# Fitting an acidic minibinder to a basic patch on a capsid protein

A surface rich in lysine and arginine poses an awkward chemical problem. It attracts carboxylates, but its side chains are flexible and well solvated, so each salt bridge must repay the cost of displacing water. Our target, a capsid protein from a viral metagenome, presents such a surface. Its strands carry K120, K121 and K133 alongside I116, T130 and S132, with R23 on a loop and K78 and R85 in a helical region.

The target sequence, possibly one domain of the protein: MLADYSSLEQEIENAPEPKILPRGTEVKARIIVVRAGISDKNGAGYFSPVFDVPDDPLVKEFNAFFWDLADRDKLEEKAAFSAMRNFKNFAAAFDIDYSRPFSWEDDLVGKEGWLIVGVKKSDEYGDQNTVSKYLARR

The starting minibinder, 90 residues long: SEFDDMGDYQQDILIEIAEEAGILTEKQADSLYDAVEDNDGVLPDSSARLLSRAARRARRSRRARRIARRLAEEKGDEDYQDIYDYLFNN

A model of the two together, with the target as the first chain:
Amino acid sequence: MLADYSSLEQEIENAPEPKILPRGTEVKARIIVVRAGISDKNGAGYFSPVFDVPDDPLVKEFNAFFWDLADRDKLEEKAAFSAMRNFKNFAAAFDIDYSRPFSWEDDLVGKEGWLIVGVKKSDEYGDQNTVSKYLARR
Amino acid sequence: SEFDDMGDYQQDILIEIAEEAGILTEKQADSLYDAVEDNDGVLPDSSARLLSRAARRARRSRRARRIARRLAEEKGDEDYQDIYDYLFNN
Repeated sequence: MLADYSSLEQEIENAPEPKILPRGTEVKARIIVVRAGISDKNGAGYFSPVFDVPDDPLVKEFNAFFWDLADRDKLEEKAAFSAMRNFKNFAAAFDIDYSRPFSWEDDLVGKEGWLIVGVKKSDEYGDQNTVSKYLARR
Repeated sequence: SEFDDMGDYQQDILIEIAEEAGILTEKQADSLYDAVEDNDGVLPDSSARLLSRAARRARRSRRARRIARRLAEEKGDEDYQDIYDYLFNN
């Protein structure tokens, strides 16, 4: 079966590129998937929520990184404390109830929260948004 | 380091002020932004030393003070005000 997109040539050529938000931009973000893994460096588990911006679908998806707090004993003391604070701020922003068991991969998708983006530059992967600050009470 | 109790966003603000004031080059600022992100705000010693030197120079800079005040006024943001105070109202 042949695809015939010849009537769409101009629309295809004019398709917008994904965009990176300027550092300091405040947006409402939505969790679309959570990835999980184990660090080769210290054996600690981690979770990486992936965000989109519902109000601007052209924004390139971006992610954050959270150590699995169950593995905090595998981190240096300062890093474990930072990981706890980082999760606290994320949970407040996205209304995550950690007072009872929850699934990162199953229970968080679709949740929204306000945040301020940063930008990480990479020669290999290009510019990527990061989360600079989670905003509670929006 | 002196930045251990300073949040990631506040570290980003300090870098922003220092770069705009000409105290940090674009490459230095980019390296510091990456270090903040890559380390969850627990800066490596080399990055902490660079940012500490930048903060000391910013404290003596009229240009950095004007930039920091302008940003605090424009953003209306407690974190920008906190960094202004950290630099200029100890």

All structures and outcomes here are computed rather than measured, with each effect inferred from how a predictive model rates the interface. Each candidate is built from, and compared with, the parent sequence, meaning the best design up to that point.

## 1. Y9→L/E16→D

Binder Y9, in helix 1, rests against target I116, S132 and K133, while E16 in the same helix has no lasting partner. The pair is predicted to diminish binding and is dropped. No reliable pose emerges. Loss of the aromatic ring is the likelier cause, although aspartate at 16 could also weaken the helix.

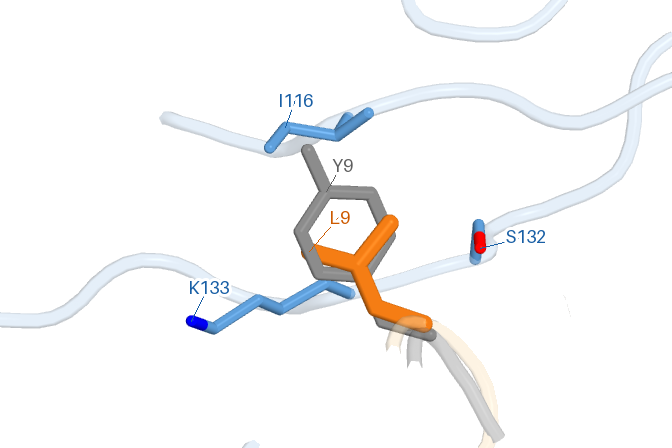
Y9→L laid onto the parent's pose, with the old side chain in gray, the new one in orange, and target I116, S132 and K133 in blue. In every panel, a dashed line is a polar contact in that particular model; the text counts only contacts that most of the models share.

## 2. D8→M

Binder D8, in helix 1, only grazes target S132. With methionine, predicted affinity is higher, and this candidate becomes the parent sequence. M8 brushes target V131 and S132. Elsewhere, binder E37 gains a hydrogen bond to target T130, and binder E26 loses its salt bridge to target K121. Such light contact explains little, but an uncharged, helix-friendly residue may suit this edge better.

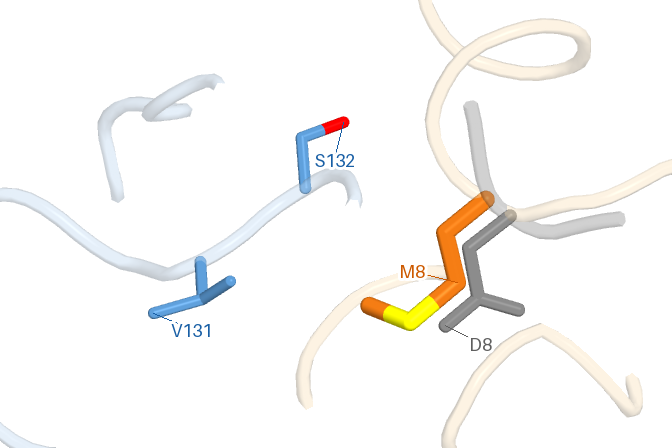
D8→M beside target V131 and S132.

## 3. E26→D/D38→E

Both replacements change the length of an acid in binder helix 2, where E26 skims target K121 and D38 forms a salt bridge with target K120. The calculation strongly disfavors the pair, so the parent stays. The binder can no longer be placed with confidence. Since charge is conserved, reach or local geometry probably matters, though either position could be responsible.

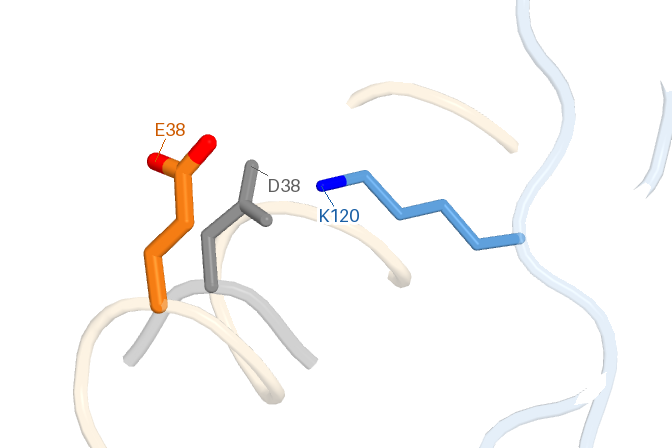
D38→E with target K120.

## 4. Y9→T

Threonine replaces the binder ring that lies across target I116, S132 and K133. This is predicted to be severely damaging and is not kept. There is no dependable complex to inspect, but the single replacement ties the loss to position 9. A short, β-branched side chain presumably covers too little of the strand surface, and it is also a poorer fit for a helix.

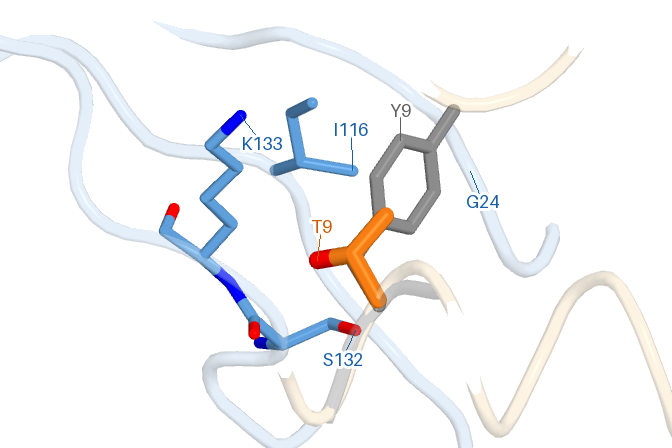
Y9→T laid onto the parent's pose, among target G24, I116, S132 and K133.

## 5. D12→E/D40→Q

Binder D12, in helix 1, hydrogen-bonds to target S132, and loop residue D40 makes a backbone hydrogen bond to target S82. The replacements are predicted to be tolerated, without enough difference to displace the parent. Both bonds survive, and binder E37 adds one to target S132. Position 12 seems to accommodate a longer acid, while a backbone bond at 40 need not depend on the side chain.

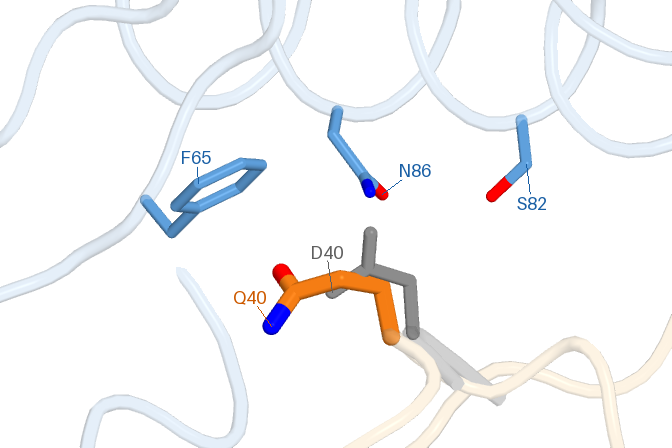
D40→Q near target F65, S82 and N86.

## 6. D4→Y

D4, in the binder's N-terminal loop, forms a salt bridge with target K78. The tyrosine candidate underperforms in silico and is set aside. Its ring lies against target K78 and F81, but the ion pair is gone. The added packing apparently does not make up for losing a negative charge next to the lysine.

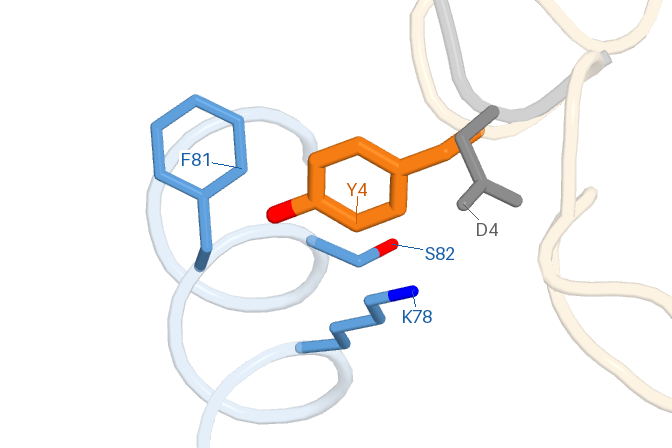
D4→Y with target K78, F81 and S82.

## 7. D40→E

This replacement adds a methylene to the binder loop residue that bonds through the backbone to target S82. Predicted affinity is essentially unchanged, and the parent sequence keeps D40. E40 hydrogen-bonds to target N86 instead, which looks like an even exchange of polar contacts along the target helix.

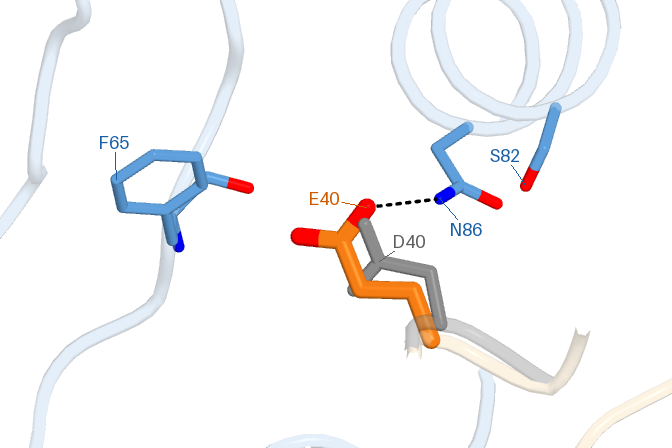
D40→E alongside target F65, S82 and N86.

## 8. E37→S

Binder E37, in helix 2, leans on target T130 and hydrogen-bonds to it. Serine is predicted to boost binding substantially and is carried forward. S37 still sits against T130, without the hydrogen bond, and binder D30 loses its salt bridge to target K121. The contacts alone do not explain the gain. A small neutral residue may let the helix settle against the strand without the cost of desolvating a carboxylate.

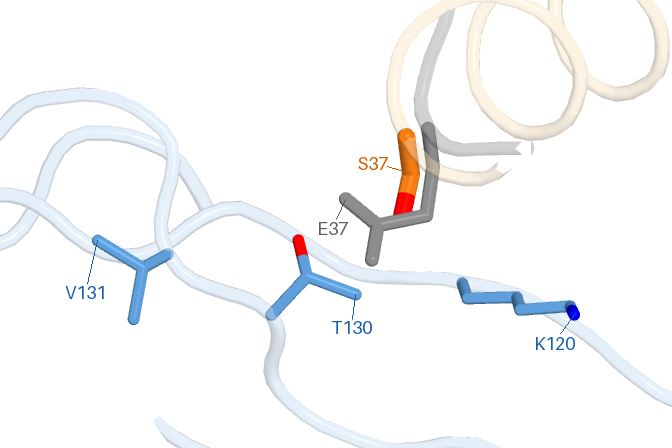
E37→S facing target K120, T130 and V131.

## 9. N39→G

Binder N39, at the end of helix 2, has no persistent contact with the target. The calculation is indifferent to glycine here, and the parent is retained. G39 finds no partner either, so this side chain probably contributes little to recognition.

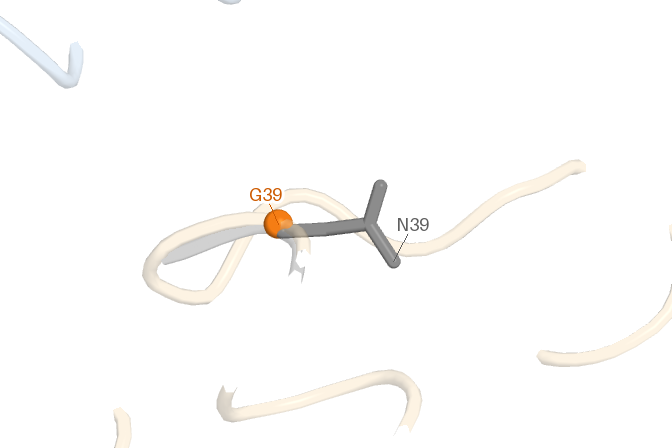
N39→G, with no target residue close enough to be drawn.

## 10. D4→L

Leucine takes the place of the binder loop aspartate that pairs with target K78. Predicted affinity is lower, so D4 stays. L4 loses the salt bridge and makes only glancing contact with target R85. With both an aromatic and an aliphatic replacement falling short, charge is the likely requirement here.

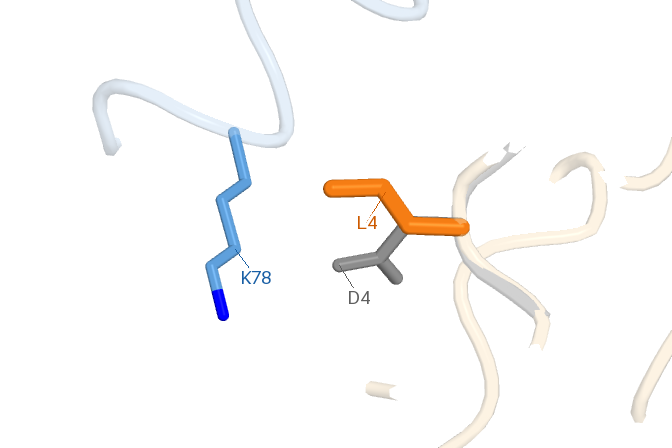
D4→L near target K78.

## 11. E26→Q/S37→F

In binder helix 2, E26 lightly touches target K121 and S37 sits against target T130. This candidate underperforms by a wide margin in silico and is discarded. Q26 keeps its light contact, and F37 presses on target K120 and T130. However, binder D12 loses its packing against target R23, and binder D34 loses its hydrogen bond to the backbone of target K121. The bulky ring may wedge the surfaces apart, though the lost charge at 26 could contribute.

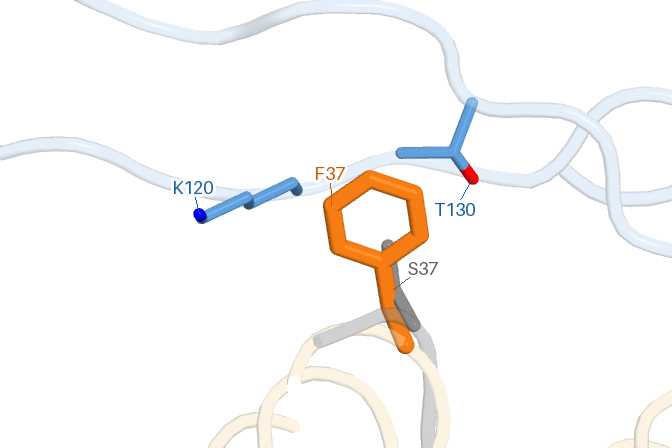
S37→F with target K120 and T130.

## 12. D79→Q

Binder D79 reaches from helix 5 to form a salt bridge with target K133. Glutamine is predicted to diminish binding sharply and is not adopted. Q79 scarcely meets the lysine. Binder D30 regains its bridge to target K121, while binder D12 stops packing against target R23. The charge pair at K133 appears to be one for which a bridge elsewhere cannot substitute.

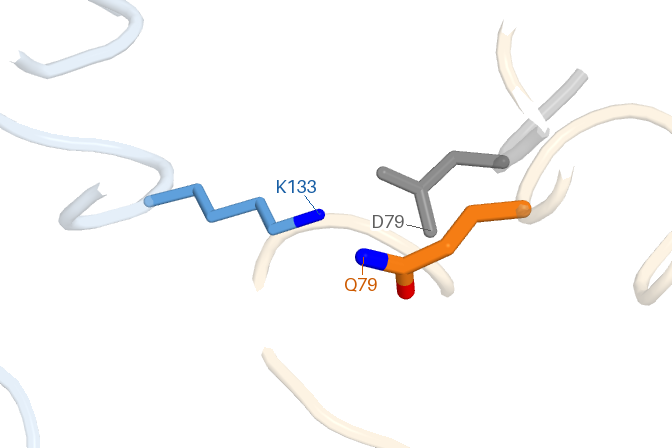
D79→Q opposite target K133.

## 13. E26→D/D79→F

Binder E26, at the fringe of target K121, is shortened, and binder D79, the partner of target K133, becomes aromatic. Predicted affinity is far lower, and the parent stands. No trustworthy docking arrangement is found. Removing the charge at 79 could be enough, judging from candidate 12, but E26→D also appears in candidate 3 and cannot be cleared.

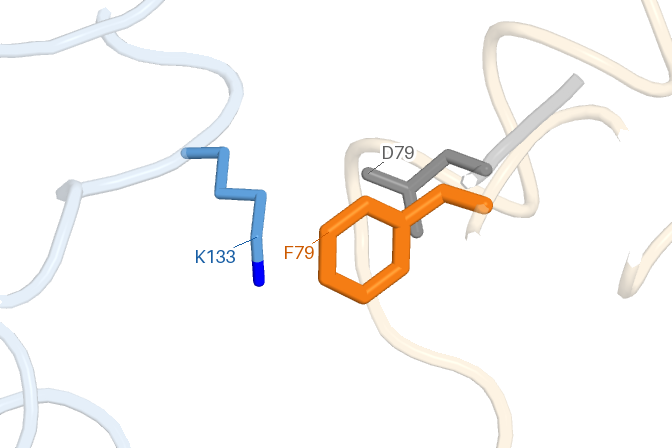
D79→F with target K133.

## 14. D38→T/D79→L

Binder D38 and D79 form salt bridges with target K120 and K133, respectively, and both become neutral here. The combination is predicted to be highly damaging and is rejected. The model settles on no convincing pose. Loss of charge pairing with the strand lysines is the natural reading, although the share due to position 38 is unknown.

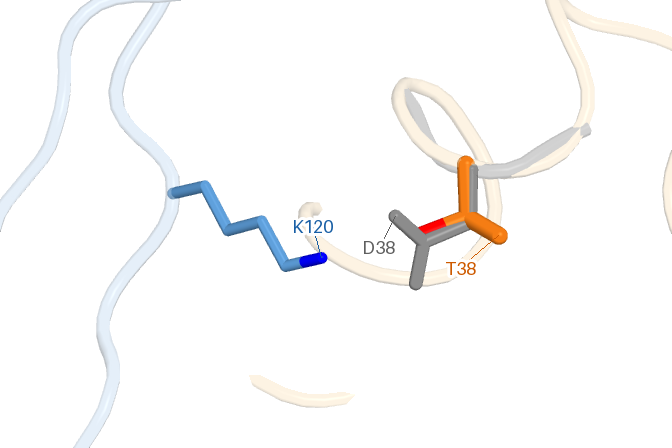
D38→T laid onto the parent's pose, beside target K120.

## 15. D12→N

In the current parent, binder D12 lies against target R23 and hydrogen-bonds to target S132. The calculation disfavors asparagine, so the aspartate remains. N12 keeps the hydrogen bond but loses the arginine contact. Since the amide is nearly the same size, and glutamate is tolerated in candidate 5, negative charge near R23 probably matters more than exact length.

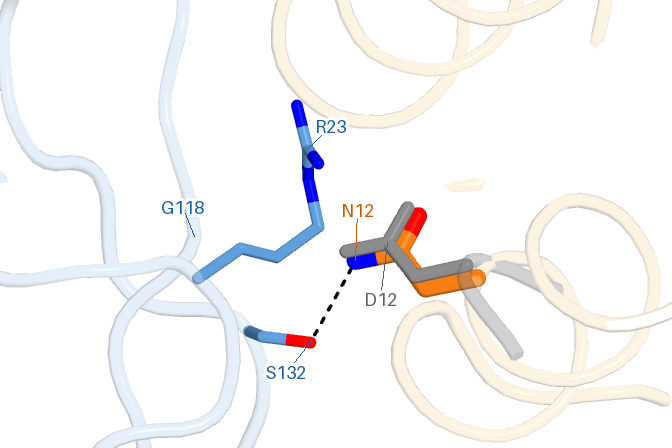
D12→N among target R23, G118 and S132.

## 16. D34→N

Binder D34, in helix 2, hydrogen-bonds to the backbone of target K121. The amide is predicted to be advantageous and enters the parent sequence. N34 preserves that bond and also nestles against target K120. A main-chain partner needs no formal charge, so asparagine may do the same job at a lower desolvation cost.

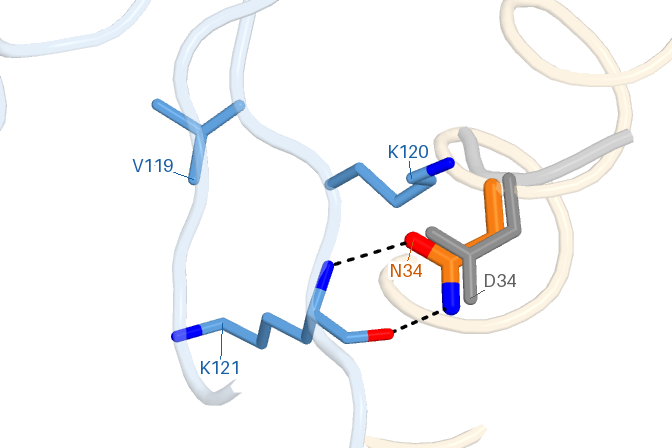
D34→N along target V119, K120 and K121.

## 17. Y33→L

Binder Y33, also in helix 2, rests on target R23. Leucine underperforms in silico, and the tyrosine is kept. L33 still contacts R23, and binder E16 now lies against that arginine and forms a salt bridge with it. The loss despite these additions suggests that a flat aromatic face, perhaps through a cation–π interaction, suits the guanidinium better.

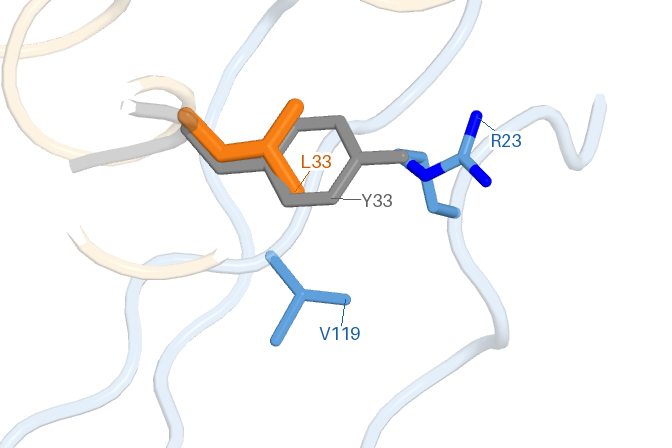
Y33→L with target R23 and V119.

## 18. Y9→F/D40→Q

Binder Y9 covers target I116, S132 and K133, with a main-chain-to-main-chain hydrogen bond and a further backbone bond to S132. Binder D40 has its backbone bond to target S82. Together the replacements are favored by the calculation, and both are carried forward.

F9 retains the packing and the main-chain pairing, though not the further bond. Q40 keeps its link to S82, adds a backbone bond to target N86 and lies against target F65. Binder loop residue D77 now contacts target I116 and K133, forming a salt bridge with the latter. The tyrosine hydroxyl seems dispensable, but neither replacement can take sole credit, because the earlier neutral result with D40→Q involves another partner and another parent.

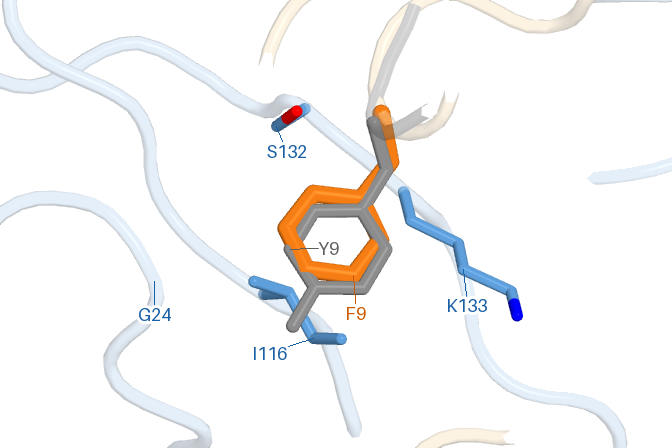
Y9→F among target G24, I116, S132 and K133.

## 19. F9→V

Valine replaces binder F9, which spans target I116, S132 and K133 and pairs with the S132 backbone. Predicted affinity is much lower, so phenylalanine stays. V9 still touches S132 and K133 but loses I116 and the main-chain bond. Binder M8 moves against target S132, while binder Q40 loses its bond to target N86 and binder D77 its packing against target I116 and K133. As with threonine, a small branched residue probably cannot fill the space, and the disturbance seems to spread.

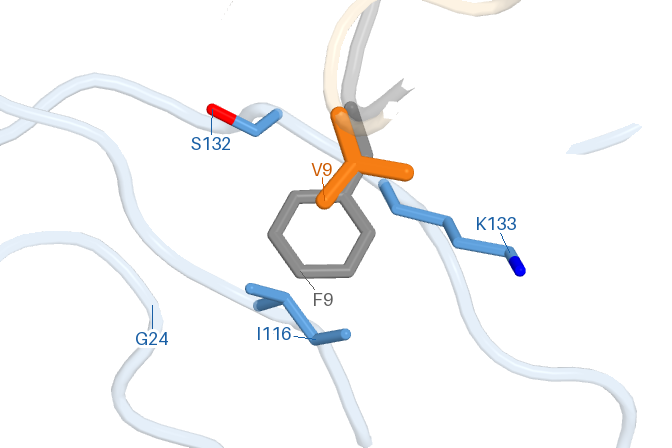
F9→V with target G24, I116, S132 and K133.

## What this target asks of a binder

The best design is candidate 18, which carries D8→M/Y9→F/D34→N/E37→S/D40→Q. It far outperforms the starting sequence in silico, and its interface is modelled with confidence.

Its sequence: SEFDDMGMFQQDILIEIAEEAGILTEKQADSLYNAVSDNQGVLPDSSARLLSRAARRARRSRRARRIARRLAEEKGDEDYQDIYDYLFNN

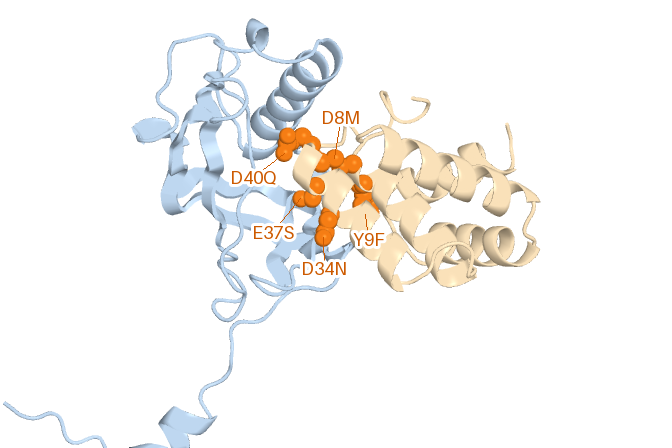
The whole final complex, with the target in pale blue, the binder in pale orange and the side chains that differ from the start as orange spheres.

The predictions favor an aromatic ring at binder position 9, covering target I116, S132 and K133, and another at 33 against target R23. They favor acids at binder 79 for target K133, at 4 for target K78, and at 12 near target S132 and R23. Binder D38, paired with target K120, and the peripheral E26 are prudent to keep, although they are only ever replaced alongside other residues. Binder D77 and D30 also contact the target's lysines but are untested.

Basic as the site is, the predictions do not reward acid everywhere. Where helix 2 meets the target strands, they prefer a neutral amide at binder 34, bonded to the target K121 backbone, and a small serine at 37 against target T130. Methionine is preferred to aspartate at binder 8, while 39 and 40 are more permissive. The changes to avoid, by these calculations, are trading either ring for a smaller nonaromatic side chain, neutralizing the acids at 4, 12 or 79, and probably adding bulk at 37.